# An antibody Fv against an ArsR-type helix-turn-helix protein

The starting design was an antibody Fv set against a patch of helices, strands and loops on an HTH arsR-type domain-containing protein. Every structure and binding effect described here was computed, and none was measured.

Target sequence: MERSKVLASLSALANEDRLDLVRLLVPRGSEGMAAGDIGRALGLSASRLSFHLSVLEQAGLVTSRRVSRNVIYATDLAGIGGAISYLLADCCMDHPEVLACCGASARHALHLVAEGDRSPRLADPGFTDRSVTGRDVTGPES

Starting design: VH: QVQLVQSGAEVKKPGASVKVSCKASGYNFKAYLMHWVRQAPGQGLEWMGYIIPVLDTTKYNEKFKGKATMTSDTSASTAYMELSSLRSDDTAVYYCARDDSTGLYMAYWGQGTTVTVSS VL: DIVMTQSPSTLSASVGDRVTITCKASQSVDYDLAWYQQKPGKAPKLLISDADSLESGVPSRFSGSGSGTEFTLTISSLQPDDFATYFCQQTRELPSTFGQGTKLEIK

Structure prediction before any mutation:
Amino acid sequence: MERSKVLASLSALANEDRLDLVRLLVPRGSEGMAAGDIGRALGLSASRLSFHLSVLEQAGLVTSRRVSRNVIYATDLAGIGGAISYLLADCCMDHPEVLACCGASARHALHLVAEGDRSPRLADPGFTDRSVTGRDVTGPES
Amino acid sequence: QVQLVQSGAEVKKPGASVKVSCKASGYNFKAYLMHWVRQAPGQGLEWMGYIIPVLDTTKYNEKFKGKATMTSDTSASTAYMELSSLRSDDTAVYYCARDDSTGLYMAYWGQGTTVTVSS
Amino acid sequence: DIVMTQSPSTLSASVGDRVTITCKASQSVDYDLAWYQQKPGKAPKLLISDADSLESGVPSRFSGSGSGTEFTLTISSLQPDDFATYFCQQTRELPSTFGQGTKLEIK
Repeated sequence: MERSKVLASLSALANEDRLDLVRLLVPRGSEGMAAGDIGRALGLSASRLSFHLSVLEQAGLVTSRRVSRNVIYATDLAGIGGAISYLLADCCMDHPEVLACCGASARHALHLVAEGDRSPRLADPGFTDRSVTGRDVTGPES
Repeated sequence: QVQLVQSGAEVKKPGASVKVSCKASGYNFKAYLMHWVRQAPGQGLEWMGYIIPVLDTTKYNEKFKGKATMTSDTSASTAYMELSSLRSDDTAVYYCARDDSTGLYMAYWGQGTTVTVSS
Repeated sequence: DIVMTQSPSTLSASVGDRVTITCKASQSVDYDLAWYQQKPGKAPKLLISDADSLESGVPSRFSGSGSGTEFTLTISSLQPDDFATYFCQQTRELPSTFGQGTKLEIK
């Protein structure tokens, strides 16, 4: 992912309303939500909503599609994932102390990425143990 | 299949409280708003408010602030509405409803819970 | 609050009739209007969203029209299954509000 796009993504997420907007949309996946309904749900005026959606769309964090009279917005999970991947791998070099701040499920997924596993597997909210058969690496070396 | 299954009918005395449940299945509970709608006997529909489970926030129709409390348990995929200090004019059928994907239109409804308040 | 006023309050009609129900808003709701059907003892059923978009599984004899402050629900050829109460709803502003309902009775 290009550095300029990552910077735009991080800047776009550094706002309380835009963060709530992304959190509202993520569980809906590609189905998304109509712009007017987003505004009503979050208590945002039409002008403030339009500004925030524009910032998120320009940053590659949401996409839009027209359905009849409605504009439907959905998160771009690749955009969000790219920004997170850049922070961990490219910016922070997968530093163990940075990874240690993550939750159990997120740390497990990040460990798989850090070891060169480029699987498109996404962290499951309830996922705390992968089916990697419980093998524990207990060797003395690192 | 989206399903909303509500708790059974309740008969209460004035001054009591009641908590109506709405168990959701067939979709990601966090992904959508849960609305509550009231219908008094022989009357029309009245929007009471909604909860946004992913944000753990609510919006109330001003008329029902202080009367209704809406909560959810995302681990149980269940929404709740509690009515306090019940009066006889709180006698109604209470519906939960999920919005559709393109608007705040209530595409999926629970079967309704009749709350009867009598002395 | 936006007041939604339906007319008529009660409508008697025969099978095969064309019926029209009107919903008026106290201020513009653009296209943010829905129609619901409710049978006795049952939850409402969404028929039409966005003023004129027919919901999946709803018979094509139902249609909606209008924008702004004036909307209509039309049933082109009334069937026995259509005797019910009909409600309009605006979703333009919170609180979302319903019309008082129109009871469609068999003549």

Residues are numbered sequentially along each chain. Antibody residues are marked heavy or light, and unmarked residues belong to the target.

The first heavy-chain binding loop, CDR-H1, lay over Pro27 and Arg28, while CDR-H2 covered Arg23, Leu24 and Ala41. CDR-H3 reached from Arg28 and Glu31 across to Asp37, Arg40 and Ile72. The light chain met Arg40, Arg69 and Asn70. Each mutant was made from the best design so far, called the reference, and compared with it.

## 1. Heavy S101W

Heavy Ser101 in CDR-H3 was swapped for tryptophan. The serine had rested against Glu31 and hydrogen-bonded to it, while its backbone bonded to Arg28. Scored against the target, the mutant showed a large predicted loss in affinity.

No reliable bound arrangement emerged, so new contacts could not be assigned. The indole may have been too bulky for the loop to settle against the target. The starting design remained the reference.

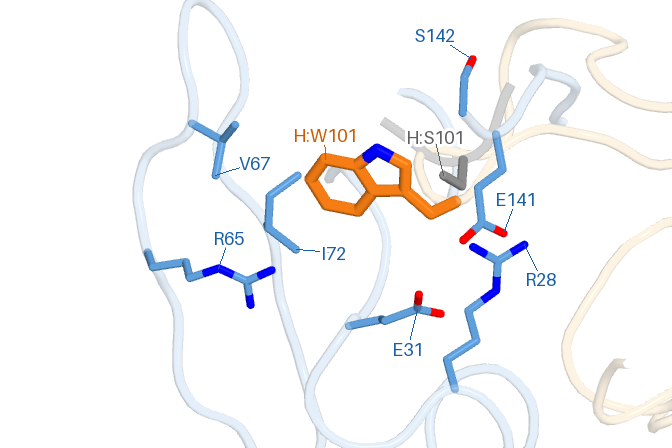
Heavy S101W near target Arg28, Glu31 and Ile72, with the old side chain in gray, the new one in orange and target residues in blue. Each close-up shows one of several predicted models, with close polar atoms joined by dashes; a bond that most other predictions lack is treated as absent in the text.

## 2. Heavy K59E with light D50N and D52T

Three swaps came together. Heavy Lys59 had only grazed Arg40, Ala41 and Gly43. Light Asp50 had hydrogen-bonded to Asn70 and, through its backbone, to Arg69, and light Asp52 had formed a salt bridge with Arg69. After these swaps, the antibody was predicted to bind far more loosely.

It could not be placed on the target with confidence. Removing two negative charges beside Arg69 was a plausible cause, but no swap was tested alone. All three were dropped.

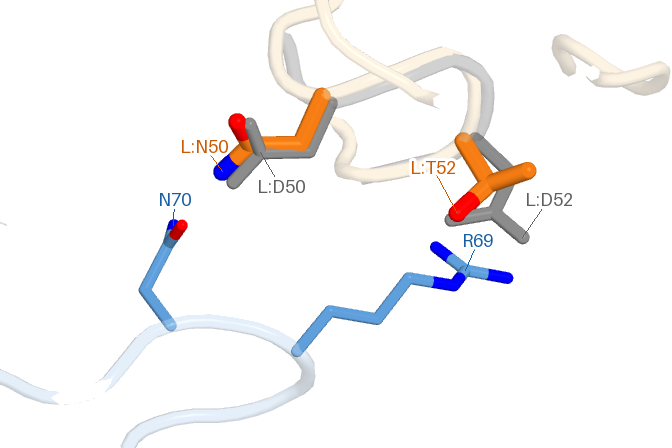
Light D50N and D52T beside target Arg69 and Asn70, with the mutant laid onto the earlier design's pose.

## 3. Heavy I52L

Heavy Ile52 in CDR-H2, which had packed against Ala41, became leucine. When the mutant was compared with the reference, its predicted binding was judged far worse.

The model gave no trustworthy pose. Leucine matches isoleucine in size but branches one carbon farther out, which suggested that this site depended on shape as well as hydrophobicity. Isoleucine stayed.

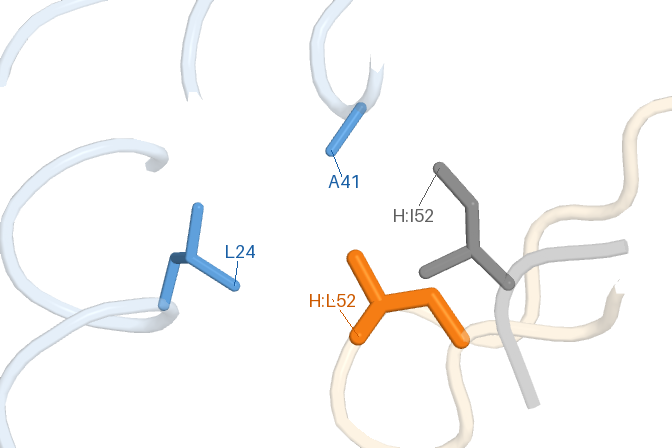
Heavy I52L with target Leu24 and Ala41.

## 4. Heavy T102V

Heavy Thr102 in CDR-H3 had leaned on Ile72, and valine replaced its hydroxyl with a methyl group. Against the target, this mutant showed a computed gain in affinity.

The valine only brushed Asp37, Asn70 and Ile72, and the antibody shifted. Heavy Leu55 gained packing against Asp20, heavy Asn28 lost its hydrogen bond to the Pro27 backbone, and heavy Leu104 left Arg40. These contacts did not clearly explain the gain, though a methyl may have been easier to shield from water than a hydroxyl. The mutant became the reference.

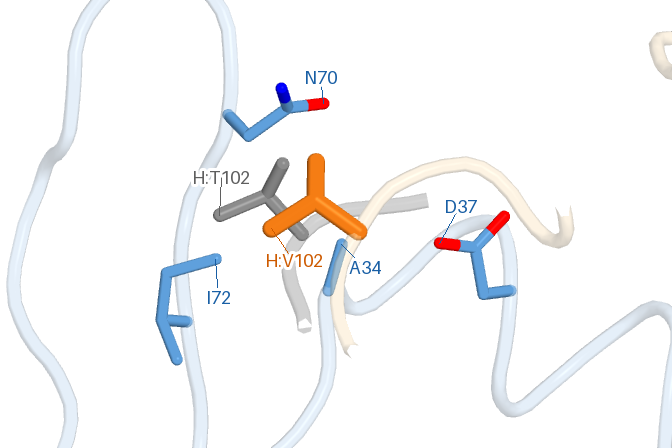
Heavy T102V among target Ala34, Asp37, Asn70 and Ile72.

## 5. Light Y31D

Light Tyr31 in CDR-L1, which had lain against Arg69, became aspartate. After the swap, the antibody was expected to bind more loosely.

The aspartate kept contact with Arg69 and added a salt bridge, and heavy Leu104 returned to Arg40. Since light Asp52 already paired with Arg69, another charge may have been worth less than the broad aromatic surface it replaced. The tyrosine was kept.

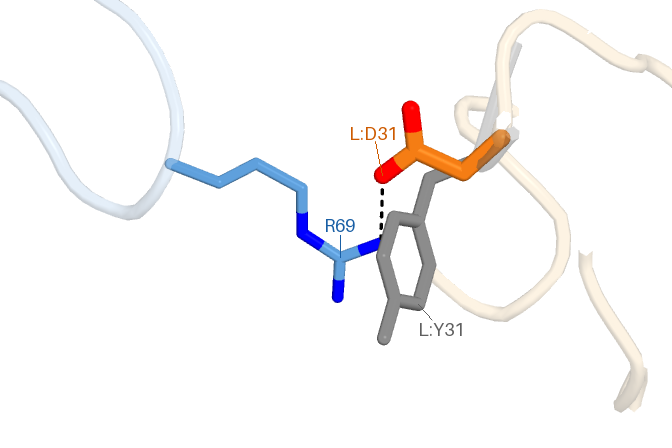
Light Y31D beside target Arg69.

## 6. Heavy Y50F, D99T and S101P

Before these three swaps, heavy Tyr50 had hydrogen-bonded to the backbone of Arg40 and Ala41. Heavy Asp99 had formed a salt bridge with Arg28, and heavy Ser101 had touched and hydrogen-bonded to Glu31. Set against the reference, the mutant's modelled binding was judged better.

The pose moved. Heavy Phe50 packed against Ala41, heavy Thr99 made no lasting contact, and heavy Pro101 rested on Glu31 with a backbone hydrogen bond to Arg28. Heavy Leu104 regained Arg40. Proline may have stiffened the loop in a useful shape, and phenylalanine may have suited the nonpolar alanine, but the contributions could not be separated. All three swaps were carried forward.

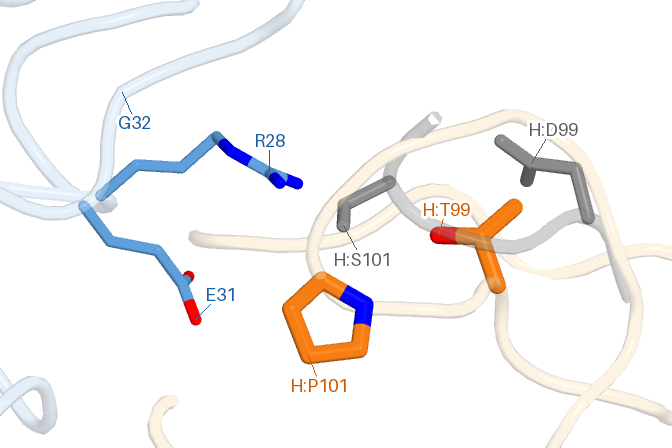
Heavy S101P and D99T near target Arg28, Glu31 and Gly32.

## 7. Heavy Y27Q

Heavy Tyr27 in CDR-H1, which had no persistent contact with the target, was swapped for glutamine. The mutant registered a predicted loss in affinity.

Glutamine made no steady contact either. Elsewhere, heavy Lys30 left Pro27 and heavy Gly103 lost its backbone hydrogen bond to Asp37, although light Asp50 gained a bond to Asn70. The effect seemed indirect, perhaps because the tyrosine had supported the shape of its loop. The reference was unchanged.

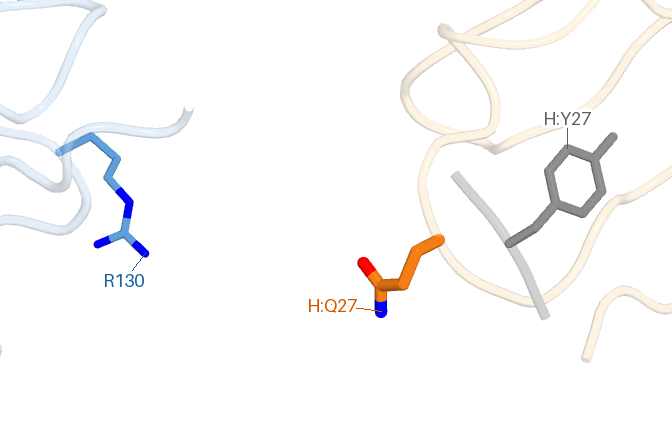
Heavy Y27Q with target Arg130.

## 8. Heavy I52Y

Heavy Ile52, still seated against Ala41, became tyrosine. With this swap, the antibody was predicted to bind much more weakly.

No dependable complex was obtained. As with leucine, a mismatch of shape seemed likely, here compounded by a larger side chain. The swap was discarded.

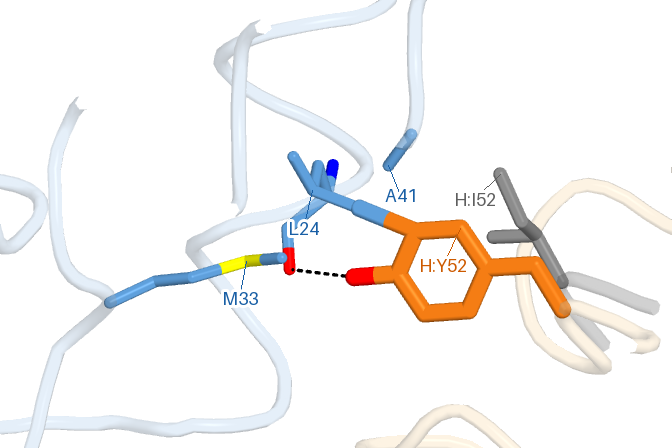
Heavy I52Y with target Leu24, Met33 and Ala41.

## 9. Heavy G103H

Heavy Gly103 in CDR-H3 had offered only a backbone hydrogen bond to Asp37, and it was swapped for histidine. Relative to the reference, the mutant's computed binding was judged better.

The histidine packed against both Asp37 and Asn70 and hydrogen-bonded to each. Heavy Val102 gained contact with Glu31 and a backbone-to-backbone hydrogen bond with Ala34. Light Asp32 formed a salt bridge with Arg40, while heavy Leu104 lost its packing there. An imidazole ring can both donate and accept hydrogen bonds, which probably suited it to bridging these two polar residues. This mutant became the reference.

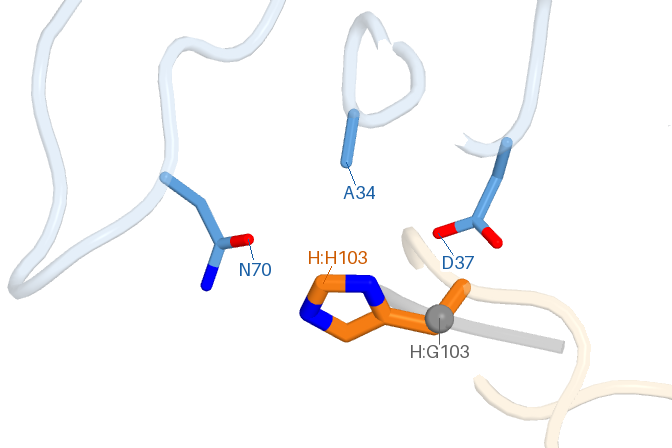
Heavy G103H among target Ala34, Asp37 and Asn70.

## 10. Heavy P101Y

Heavy Pro101, which had rested on Glu31 and bonded through its backbone to Arg28, became tyrosine. Scored against the target, the mutant showed a modelled loss in affinity.

Tyrosine preserved both interactions, and heavy Asn28 recovered its bond to the Pro27 backbone, so the contacts did not account for the loss. Together with the tryptophan result, it suggested that this position preferred a compact residue to a large aromatic one. Proline was retained.

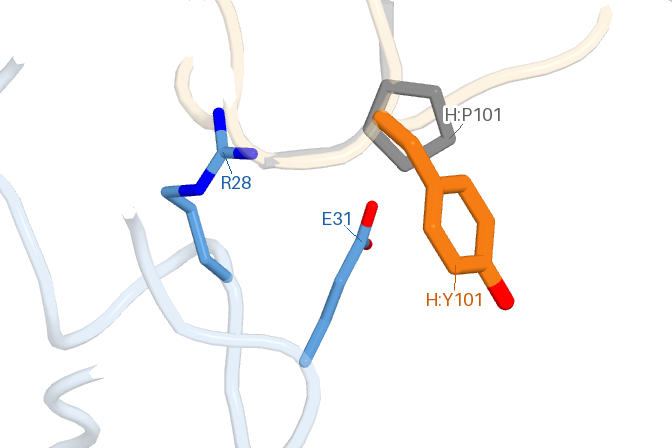
Heavy P101Y beside target Arg28 and Glu31.

## 11. Heavy I52W

Tryptophan replaced heavy Ile52 at its contact with Ala41. After the swap, the antibody was expected to bind far more loosely.

Its position on the target was left uncertain. Leucine, tyrosine and tryptophan had all fared alike, consistent with a close fit around the beta-branched isoleucine, whether against the target or within the antibody itself. The reference stood.

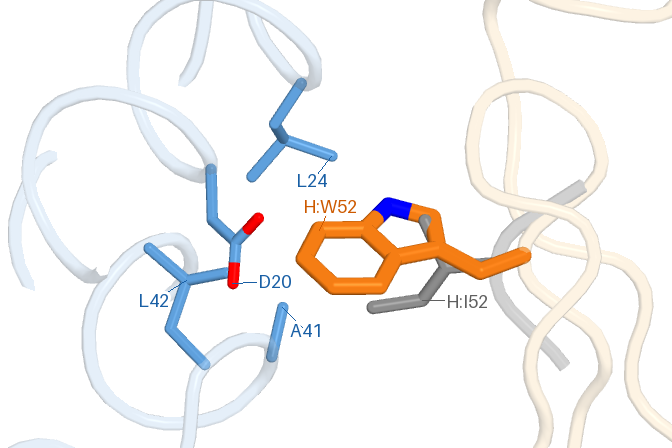
Heavy I52W with target Asp20, Leu24, Ala41 and Leu42.

## 12. Heavy A31Q

Heavy Ala31 in CDR-H1 was swapped for glutamine. It had touched Pro27 and Arg28 and made a backbone hydrogen bond to Arg28. Compared with the reference, the mutant's predicted binding was judged about equivalent.

Glutamine made the same contacts. They probably relied on the backbone and the base of the side chain, which the two residues share. The swap was not adopted.

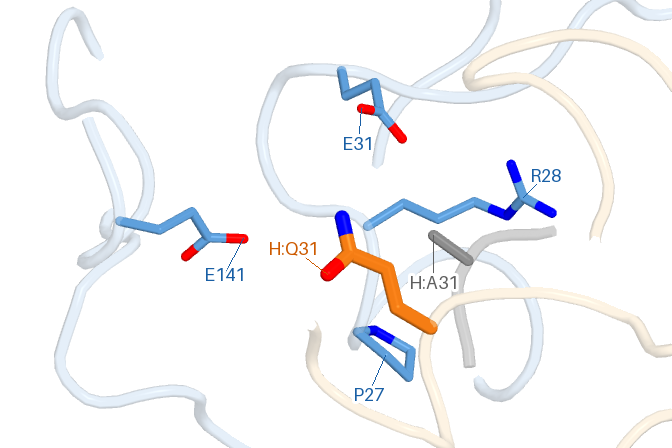
Heavy A31Q near target Pro27, Arg28 and Glu31.

## 13. Heavy F50E

Heavy Phe50 in CDR-H2, which had packed against Ala41, became glutamate. The mutant showed a computed loss in affinity for the target.

Glutamate formed a salt bridge with Arg40, and heavy Leu104 and light Leu94 also packed against that arginine. However, Arg40 lost its salt bridge to light Asp32 and its hydrogen bond to the light Thr91 backbone, and heavy Ala31 stopped packing against Arg28. The new charge appeared to draw Arg40 from existing partners while giving up the nonpolar contact with Ala41. Phenylalanine stayed.

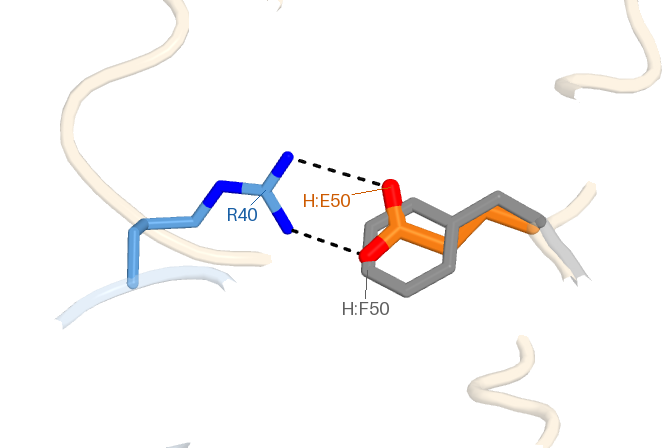
Heavy F50E beside target Arg40, with the old antibody laid onto the new pose.

## 14. Heavy H103S

Heavy His103, which had packed against and hydrogen-bonded to Asp37 and Asn70, became serine. After this swap, the antibody was predicted to bind less tightly.

Serine made only glancing contact with Asp37. A close approach between the positive charges of light Arg92 and target Arg40 disappeared, but that apparently did not compensate. Like glycine, serine was probably too small to span Asp37 and Asn70. Histidine was kept.

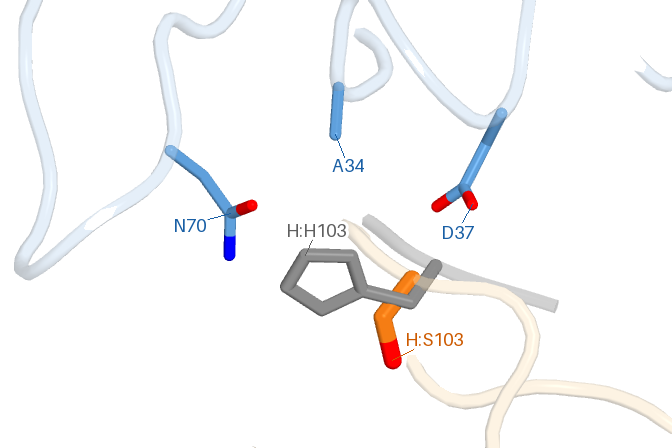
Heavy H103S among target Ala34, Asp37 and Asn70.

## The final design and what the target favored

The best design was mutant 9, which carried heavy Y50F, D99T, S101P, T102V and G103H with an unchanged light chain. Its predicted binding was far better than that of the starting design, and its interface was modelled with confidence.

Final design: VH: QVQLVQSGAEVKKPGASVKVSCKASGYNFKAYLMHWVRQAPGQGLEWMGFIIPVLDTTKYNEKFKGKATMTSDTSASTAYMELSSLRSDDTAVYYCARTDPVHLYMAYWGQGTTVTVSS VL: DIVMTQSPSTLSASVGDRVTITCKASQSVDYDLAWYQQKPGKAPKLLISDADSLESGVPSRFSGSGSGTEFTLTISSLQPDDFATYFCQQTRELPSTFGQGTKLEIK

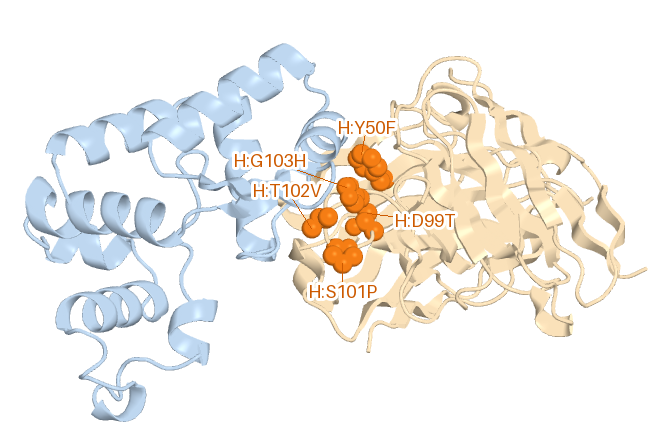
The whole final complex, with the target in pale blue, the antibody in pale orange and the side chains that differ from the start as orange spheres.

In CDR-H3, the predictions favored a compact residue such as proline at heavy 101 beside Arg28 and Glu31, valine at heavy 102 against Glu31 and Ile72, and histidine at heavy 103 to bridge Asp37 and Asn70. Around Ala41 they favored nonpolar packing, with phenylalanine at heavy 50 and specifically isoleucine at heavy 52. The valine and histidine swaps each helped when made singly, whereas those at heavy 50, 99 and 101 improved on the original residues only as a group.

On the light chain, the favored arrangement held Arg69 with aromatic light Tyr31 and acidic light Asp50 and Asp52, and paired Arg40 with light Asp32. Heavy Tyr32, Val54 and Leu55 also lined the interface but were never varied, and heavy 31 accepted either alanine or glutamine.

The predictions disfavored large aromatics at heavy 101, very small residues at heavy 103, every replacement tried at heavy 52, and glutamine in place of heavy Tyr27. They also disfavored trading an aromatic contact for a salt bridge. Although this patch was rich in arginine, acids at light 31 and heavy 50 each formed a new ion pair and still lowered the predicted affinity.